Scientist: The target is an IPExxxVDY family protein from Ornithobacterium rhinotracheale.

Target sequence: MPISFLDLDEDEEEEFLLYGVVSPNMMDYKFIYHVNLLLSTSFVFQPDLDVYFRGQLAHFGNYYYFDFDSKNDCYFINNISRTTESLMPENSLFQSMEERFYLLERYKRYNFLLKLSGNITKEPSFALSLQKLNFIYETQLLNLTKTEKNLLLI

Starting minibinder: SEEAIEYYAKAVRRLRRQIKELRRMGLYASPDPEIREERIATYARLERLKRRNQRPLYRAIMEAKEAQ

Structure prediction before any mutation:
């Protein structure tokens, strides 16, 4: 209900931390399974983020977990698109060779993103626990532009 | 345009706040089944509205990037 230009609300900026995660050659469902098992979390599938890139529709998978003890909202997000849809009207065998897109293009080295918001945003204990898993090579707190923050209003 | 981005981002932020409030209350925390059903229905409605605003938000963001 967007009725007023005077209601430009800048004081409702969401406070969150975003970590880049490097876990190469890991399918998202397998990654989440191991994280849930080893860290006793309950990340569950969420509808994809649907983003157009130069006329092609890209889908980014994501998983959500709410920690009732800490009251933190946690998301794991694929930084690499699942598939891209071609806008070319082609019935072709080459449709399976589509380009992959990145949600945060400045941070292509990270295949997963971890978004944390709530009471624990000042304490990186979950990110540190994540770093100890043998299939995770790096976790790094990322700085975000305003545009990147808007992409993460999930 | 940046105006479109602000418009849809503001809508998404308002809907996200309402969704977070319901999550923190607990969709199933009330002993009254009618209250639980109402919370679940409200949550589903808010999620649908949020997604309706997210799609044009993403489109507006990407169009602005491409214009640069």
């Amino acid at each position: 209900m967007p009725i007023s230009f005077l209601d430009l609300d800048e004081d409702e900026e969401e406070e969150f931390l975003l970590y880049g995660v490097v876990s190469p050659n890991m399918m998202d469902y397998k990654f989440i399974y191991h994280v849930n098992l080893l860290l006793s979390t309950s990340f569950v599938f969420q509808p994809d983020l649907d983003v157009y890139f130069r006329g092609q529709l890209a889908h980014f998978g994501n998983y959500y977990y709410f920690d009732f003890d800490s009251k933190n909202d946690c998301y794991f997000i694929n930084n690499i698109s699942r598939t891209t849809e071609s806008l070319m009207p082609e019935n072709s065998l080459f449709q399976s060779m589509e380009e992959r897109f990145y949600l945060l293009e400045r941070y292509k080295r990270y295949n997963f993103l971890l978004k944390l918001s709530g009471n624990i945003t000042k304490e990186p204990s979950f990110a540190l626990s994540l770093q100890k898993l043998n299939f995770i090579y790096e976790t790094q707190l990322l700085n975000l532009t305003k545009t990147e923050k808007n992409l993460l209003l999930i | 345009s940046e105006e479109a981005i602000e418009y849809y981002a503001k809508a998404v932020r308002r809907l996200r706040r309402q969704i977070k409030e319901l999550r923190r209350m607990g969709l199933y925390a009330s002993p009254d089944p009618e209250i639980r059903e109402e919370r679940i229905a409200t949550y589903a409605r808010l999620e649908r509205l949020k997604r309706r605003n997210q799609r044009p938000l993403y489109r507006a963001i990407m169009e602005a990037k491409e214009a640069q």

Colleague: All structures and binding effects here are computed, and would need confirming by experiment.

Scientist: What happens when the binder takes Ala9Pro, Lys10Ala, Arg23Lys and Gln54Leu together?

Colleague: That variant is computed to be strongly unfavorable, and cannot be placed reliably on the target. In the starting binder, Arg23 hydrogen-bonds to target Tyr64 and Tyr75 and forms a salt bridge with Asp73, while Lys10 and Gln54 hydrogen-bond to the target's backbone. Lysine may not reproduce arginine's network, and proline could distort the first helix, but no single swap can be blamed.

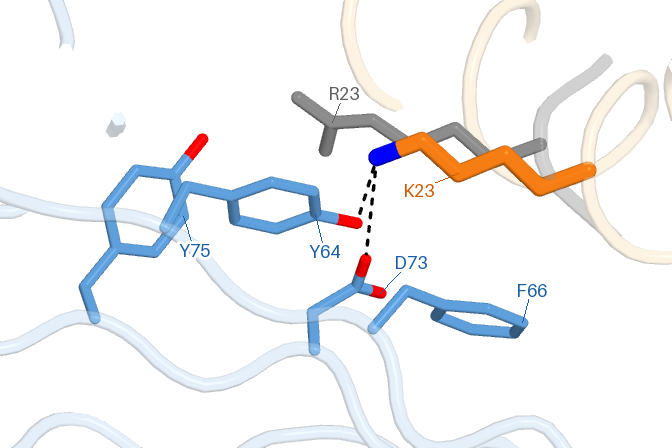
Arg23Lys near target Tyr64, Phe66, Asp73 and Tyr75, with the old side chain gray, the new one orange and the target's residues blue. Throughout, dashed lines are the polar contacts of just the one model drawn; the description keeps to bonds found in a majority of the models.

Scientist: How about Met62Ile, in the second helix?

Colleague: It is computed to be neutral. Isoleucine rests against target Val51 and Phe53 just as methionine does, an even exchange of hydrophobic side chains. The starting design remains the running best.

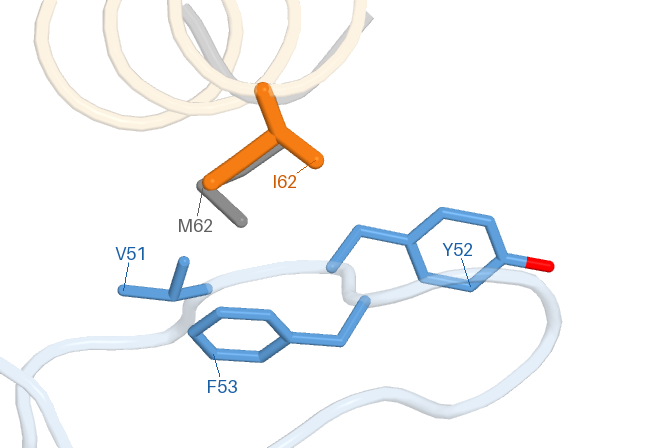
Met62Ile beside target Val51, Tyr52 and Phe53.

Scientist: And Met62Leu?

Colleague: This swap is computed to be unfavorable. Methionine's contacts with target Val51 and Phe53 give way to an uncertain binding arrangement. Since isoleucine is tolerated, shape may matter, but the contacts don't explain the difference.

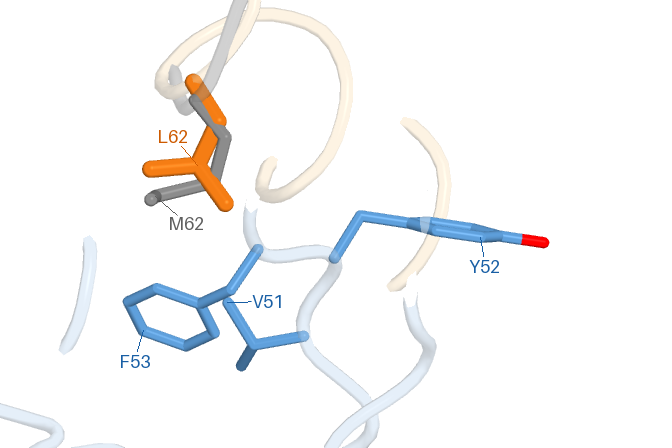
Met62Leu beside target Val51, Tyr52 and Phe53.

Scientist: What about combining Glu6Lys, Arg16Tyr, Arg23Ala and Glu66Phe?

Colleague: The set is computed to be highly unfavorable, with no dependable placement. Alanine cannot supply Arg23's polar network, and tyrosine lacks the charge for Arg16's salt bridge to target Glu14. Binder Glu66 also originally hydrogen-bonds to the backbone of target Arg54, which a phenylalanine side chain cannot do. Any of these could contribute.

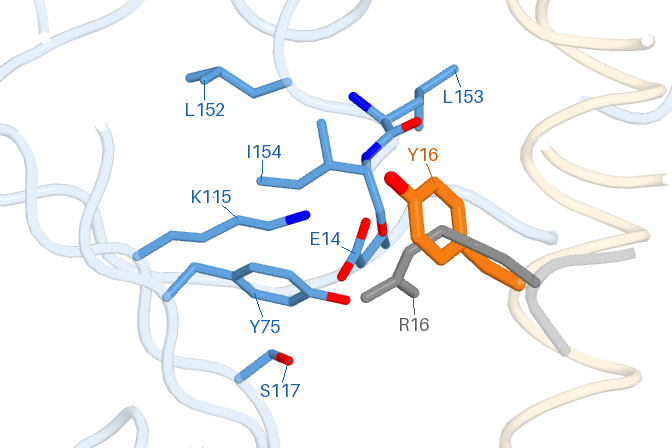
Arg16Tyr, with the variant laid onto the earlier design's pose, near target Glu14, Lys115, Leu153 and Ile154.

Scientist: What does Arg24Phe do?

Colleague: The computed effect is essentially nil, so it isn't kept. In the first helix, Arg24 touches target Phe66, hydrogen-bonds to the Lys71 backbone and pairs with Asp73. Phenylalanine only leans on target Lys71, which suggests that arginine's polar contacts here are dispensable.

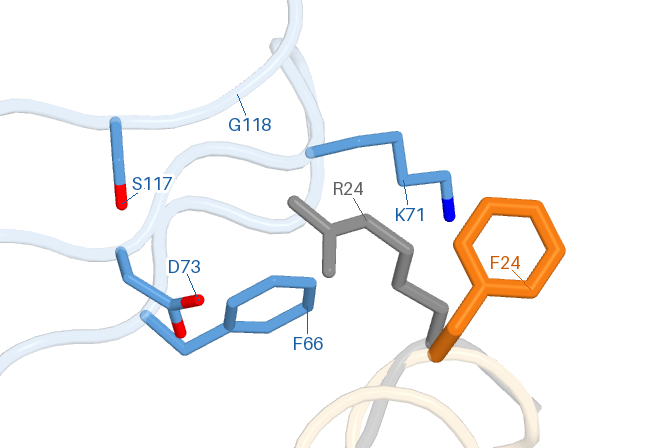
Arg24Phe near target Phe66, Lys71 and Asp73.

Scientist: How does Met62Asp fare?

Colleague: It is computed to be strongly favorable, and becomes the running best. Where methionine meets target Val51 and Phe53, aspartate lies against Tyr52, Phe53 and Arg54 and hydrogen-bonds to the backbone of Arg54 and Gly55. A short carboxylate is well suited to accepting bonds from a loop's backbone amides, which probably explains the gain. Binder Arg55 and Arg59 also gain contact with target Tyr52, and binder Arg23 with target Phe66, though binder Glu66 loses its backbone hydrogen bond.

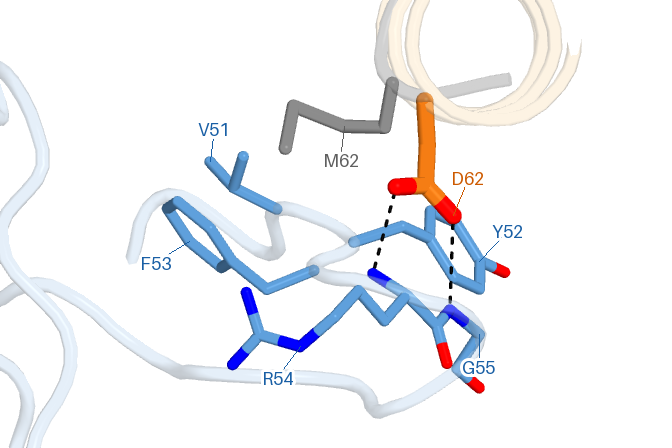
Met62Asp beside target Val51, Tyr52, Phe53, Arg54 and Gly55.

Scientist: With that in place, what about Gln54Trp?

Colleague: Tryptophan is computed to be very unfavorable. It touches target Leu49 and Ile154, but gives up glutamine's hydrogen bond to the Leu153 backbone. Binder Arg16 also loses its bond to target Ile154, and the new contacts of binder Arg23 and Arg55 disappear. The bulky ring may be pushing the binder out of position.

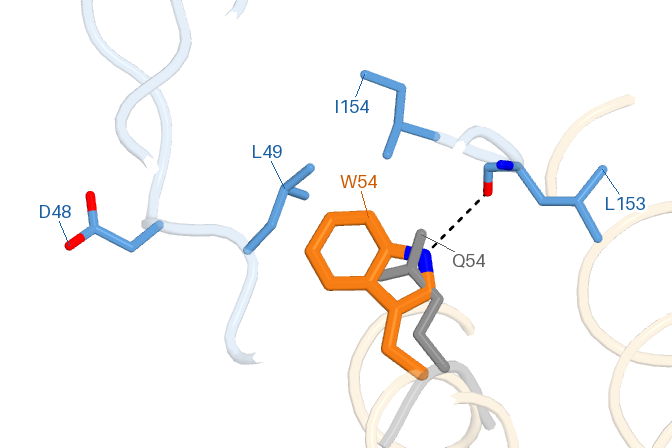
Gln54Trp near target Asp48, Leu49, Leu153 and Ile154.

Scientist: And Lys10Arg?

Colleague: That is computed to make little difference, and is left out. In the running best, this first-helix lysine forms a salt bridge with target Asp11, and arginine does the same.

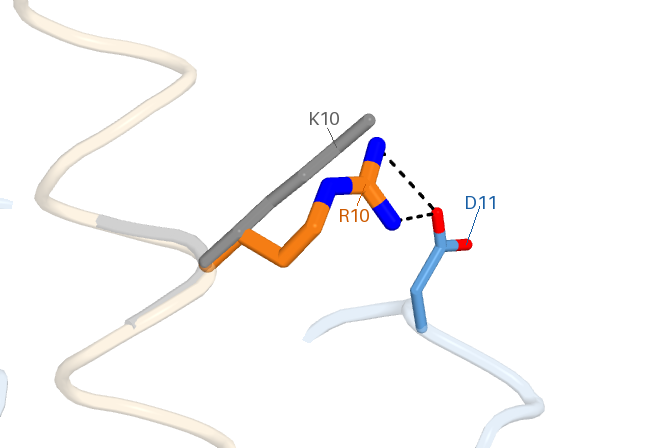
Lys10Arg beside target Asp11.

Scientist: Suppose Arg16Asn, Arg24Tyr, Gln54Arg and Glu66Met come together.

Colleague: The combination is computed to be favorable, and all four carry forward in the new running best. Binder Asn16 keeps the hydrogen bond to the backbone of target Ile154. It loses the salt bridge to Glu14 and some nonpolar contact, but also removes a positive charge near target Lys115. Binder Tyr24 rests on target Phe66 and bonds to the Lys71 backbone, both of which arginine only grazes by this stage.

Binder Arg54 trades glutamine's bond to target Leu153 for contact with Ile154, while binder Met66 lies against the target's own Arg54, as glutamate does. Charge relief and better packing could both help, but the credit can't be divided.

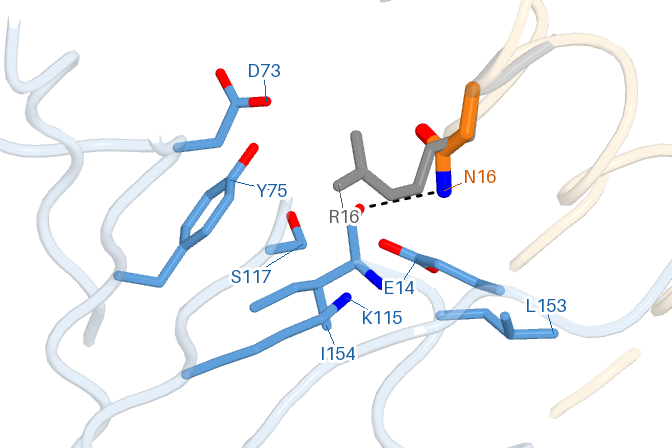
Arg16Asn near target Glu14, Lys115, Leu153 and Ile154.

Scientist: What follows from Arg59Pro?

Colleague: It is computed to be unfavorable. Proline still touches target Tyr52, as arginine does, but binder Arg55 loses contact with that ring and binder Lys50 no longer nestles against target Ile154. Proline lacks the amide hydrogen a helix needs, so it plausibly bends the second helix.

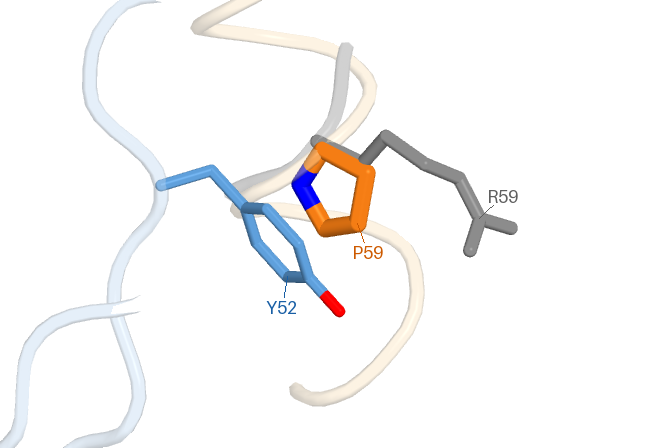
Arg59Pro beside target Tyr52.

Scientist: And the binder's Arg52Ala?

Colleague: Here the computed outcome is about even, and the running best stands. Neither side chain makes lasting contact with the target. Binder Asn16 and Arg54 lose their contacts with target Ile154, without evident cost.

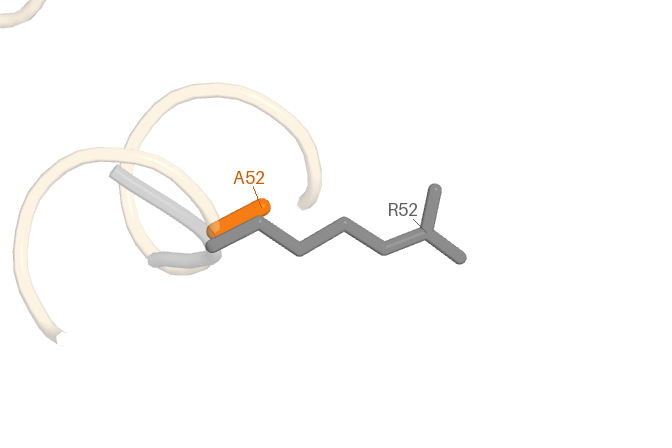
Arg52Ala, with no target residue close enough to be drawn.

Scientist: What about Asp62Phe?

Colleague: Phenylalanine is computed to be unfavorable. It still meets target Tyr52, Phe53 and Arg54, but cannot make aspartate's hydrogen bonds to the loop backbone. Binder Met66 loses contact with target Arg54, and a salt bridge gained between binder Lys65 and target Glu105 apparently doesn't compensate. Covering that surface seems not to be enough.

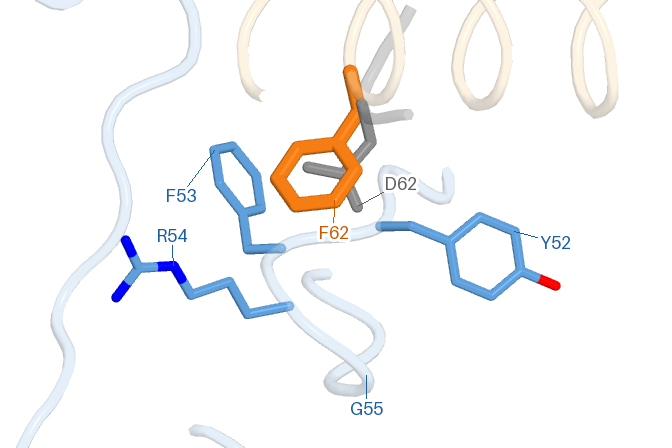
Asp62Phe beside target Tyr52, Phe53, Arg54 and Gly55.

Scientist: How does Lys10Arg do on the current running best?

Colleague: It is again computed to be neutral, and isn't adopted. Lysine now has no persistent partner, whereas arginine forms a salt bridge with target Asp11. That pairing seems to add little, perhaps because it is exposed to water.

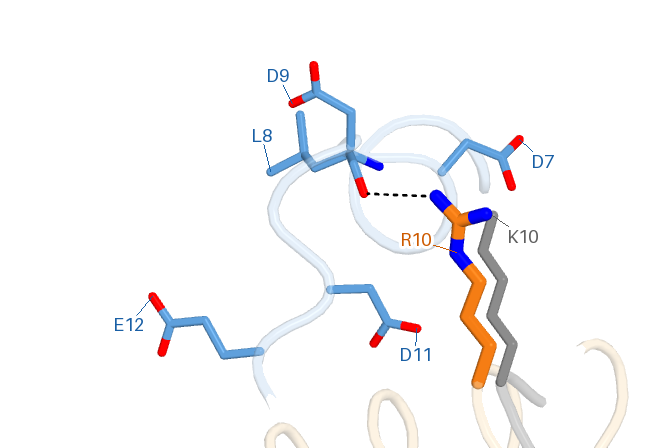
Lys10Arg near target Asp7, Asp9, Asp11 and Glu12.

Scientist: And Asp62Met, restoring the original residue?

Colleague: The reversal is computed to be unfavorable. Methionine returns to target Val51 and Phe53, and the bonds to the Arg54 and Gly55 backbone vanish. Binder Lys65 gains the salt bridge to target Glu105, but binder Arg54 and Arg55 lose contact with target Ile154 and Tyr52, respectively. This supports the idea that aspartate anchors the helix to the loop.

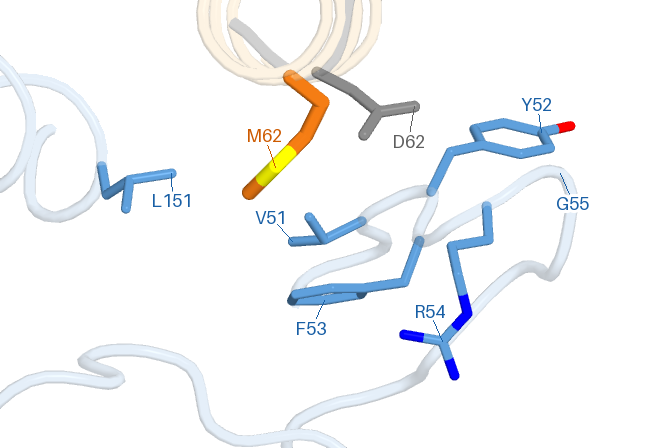
Asp62Met near target Val51, Tyr52, Phe53, Arg54 and Gly55.

Scientist: What of Arg23Lys, Lys50Met, Arg54Val and Asp62Gln together?

Colleague: That variant is computed to be strongly unfavorable, and its position on the target is unresolved. It alters the binder's Arg23 network, the Asp62 loop bonds and the contacts that Lys50 and Arg54 make with target Ile154, including Lys50's backbone hydrogen bond. Every variant replacing Arg23 fares badly, but always alongside other swaps, so its importance remains an inference.

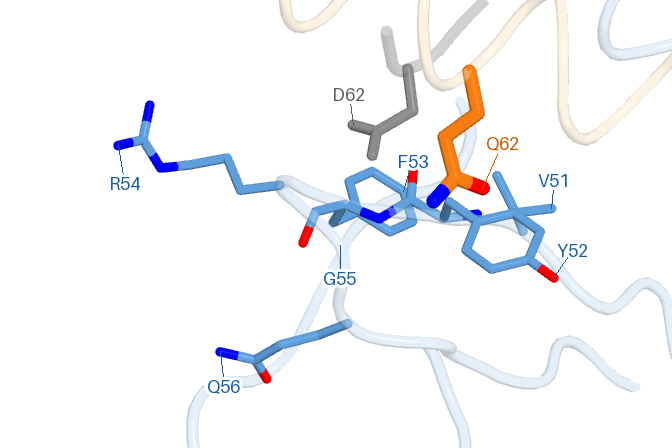
Asp62Gln, with the variant laid onto the earlier design's pose, near target Tyr52, Phe53, Arg54 and Gly55.

Scientist: And Leu22Val?

Colleague: No real change is computed, so leucine stays. Neither residue holds a steady contact with the target from this first-helix position. A hydrogen bond appears between binder Asn16 and target Glu14, without clear benefit.

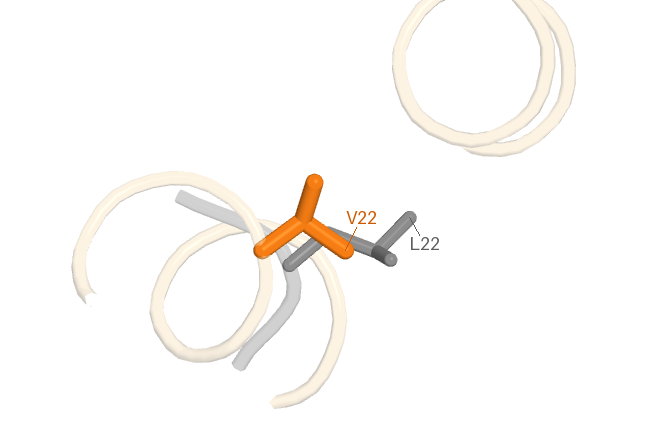
Leu22Val, with no target residue close enough to be drawn.

Scientist: Which design is best overall?

Colleague: The one carrying Arg16Asn, Arg24Tyr, Gln54Arg, Met62Asp and Glu66Met. It is computed to be far more favorable than the start, with a confidently predicted interface.

Final sequence: SEEAIEYYAKAVRRLNRQIKELRYMGLYASPDPEIREERIATYARLERLKRRNRRPLYRAIDEAKMAQ

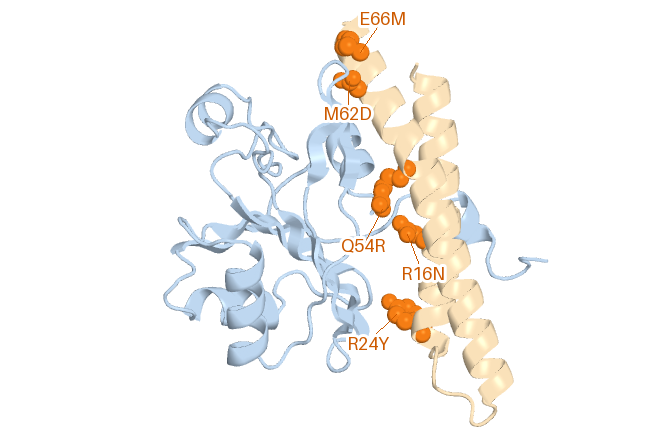
The whole final complex, with the target pale blue, the binder pale orange and the side chains that differ from the start as orange spheres.

Scientist: So what does this target want from a binder?

Colleague: Most clearly, the predictions favor aspartate at binder position 62, bonding to the backbone of target Arg54 and Gly55. They also favor an unbroken second helix, with Arg55 pairing with target Asp50 and joining Arg59 against target Tyr52. Binder Tyr58 and Ile61 offer nonpolar surface to target Leu151, and binder Val12 to target Leu153, though these positions are never varied.

On the first helix, binder Arg23 looks worth keeping for target Tyr64, Asp73 and Tyr75. Binder Asn16 and Lys50 supply hydrogen bonds to target Ile154. Asn16 is supported only as a group with binder Tyr24, Arg54 and Met66, whose long or aromatic side chains lie against the target. Binder positions 10, 22 and 52 tolerate the single swaps tried. The predictions argue against tryptophan at binder position 54, proline at 59, and a hydrophobic residue in place of Asp62.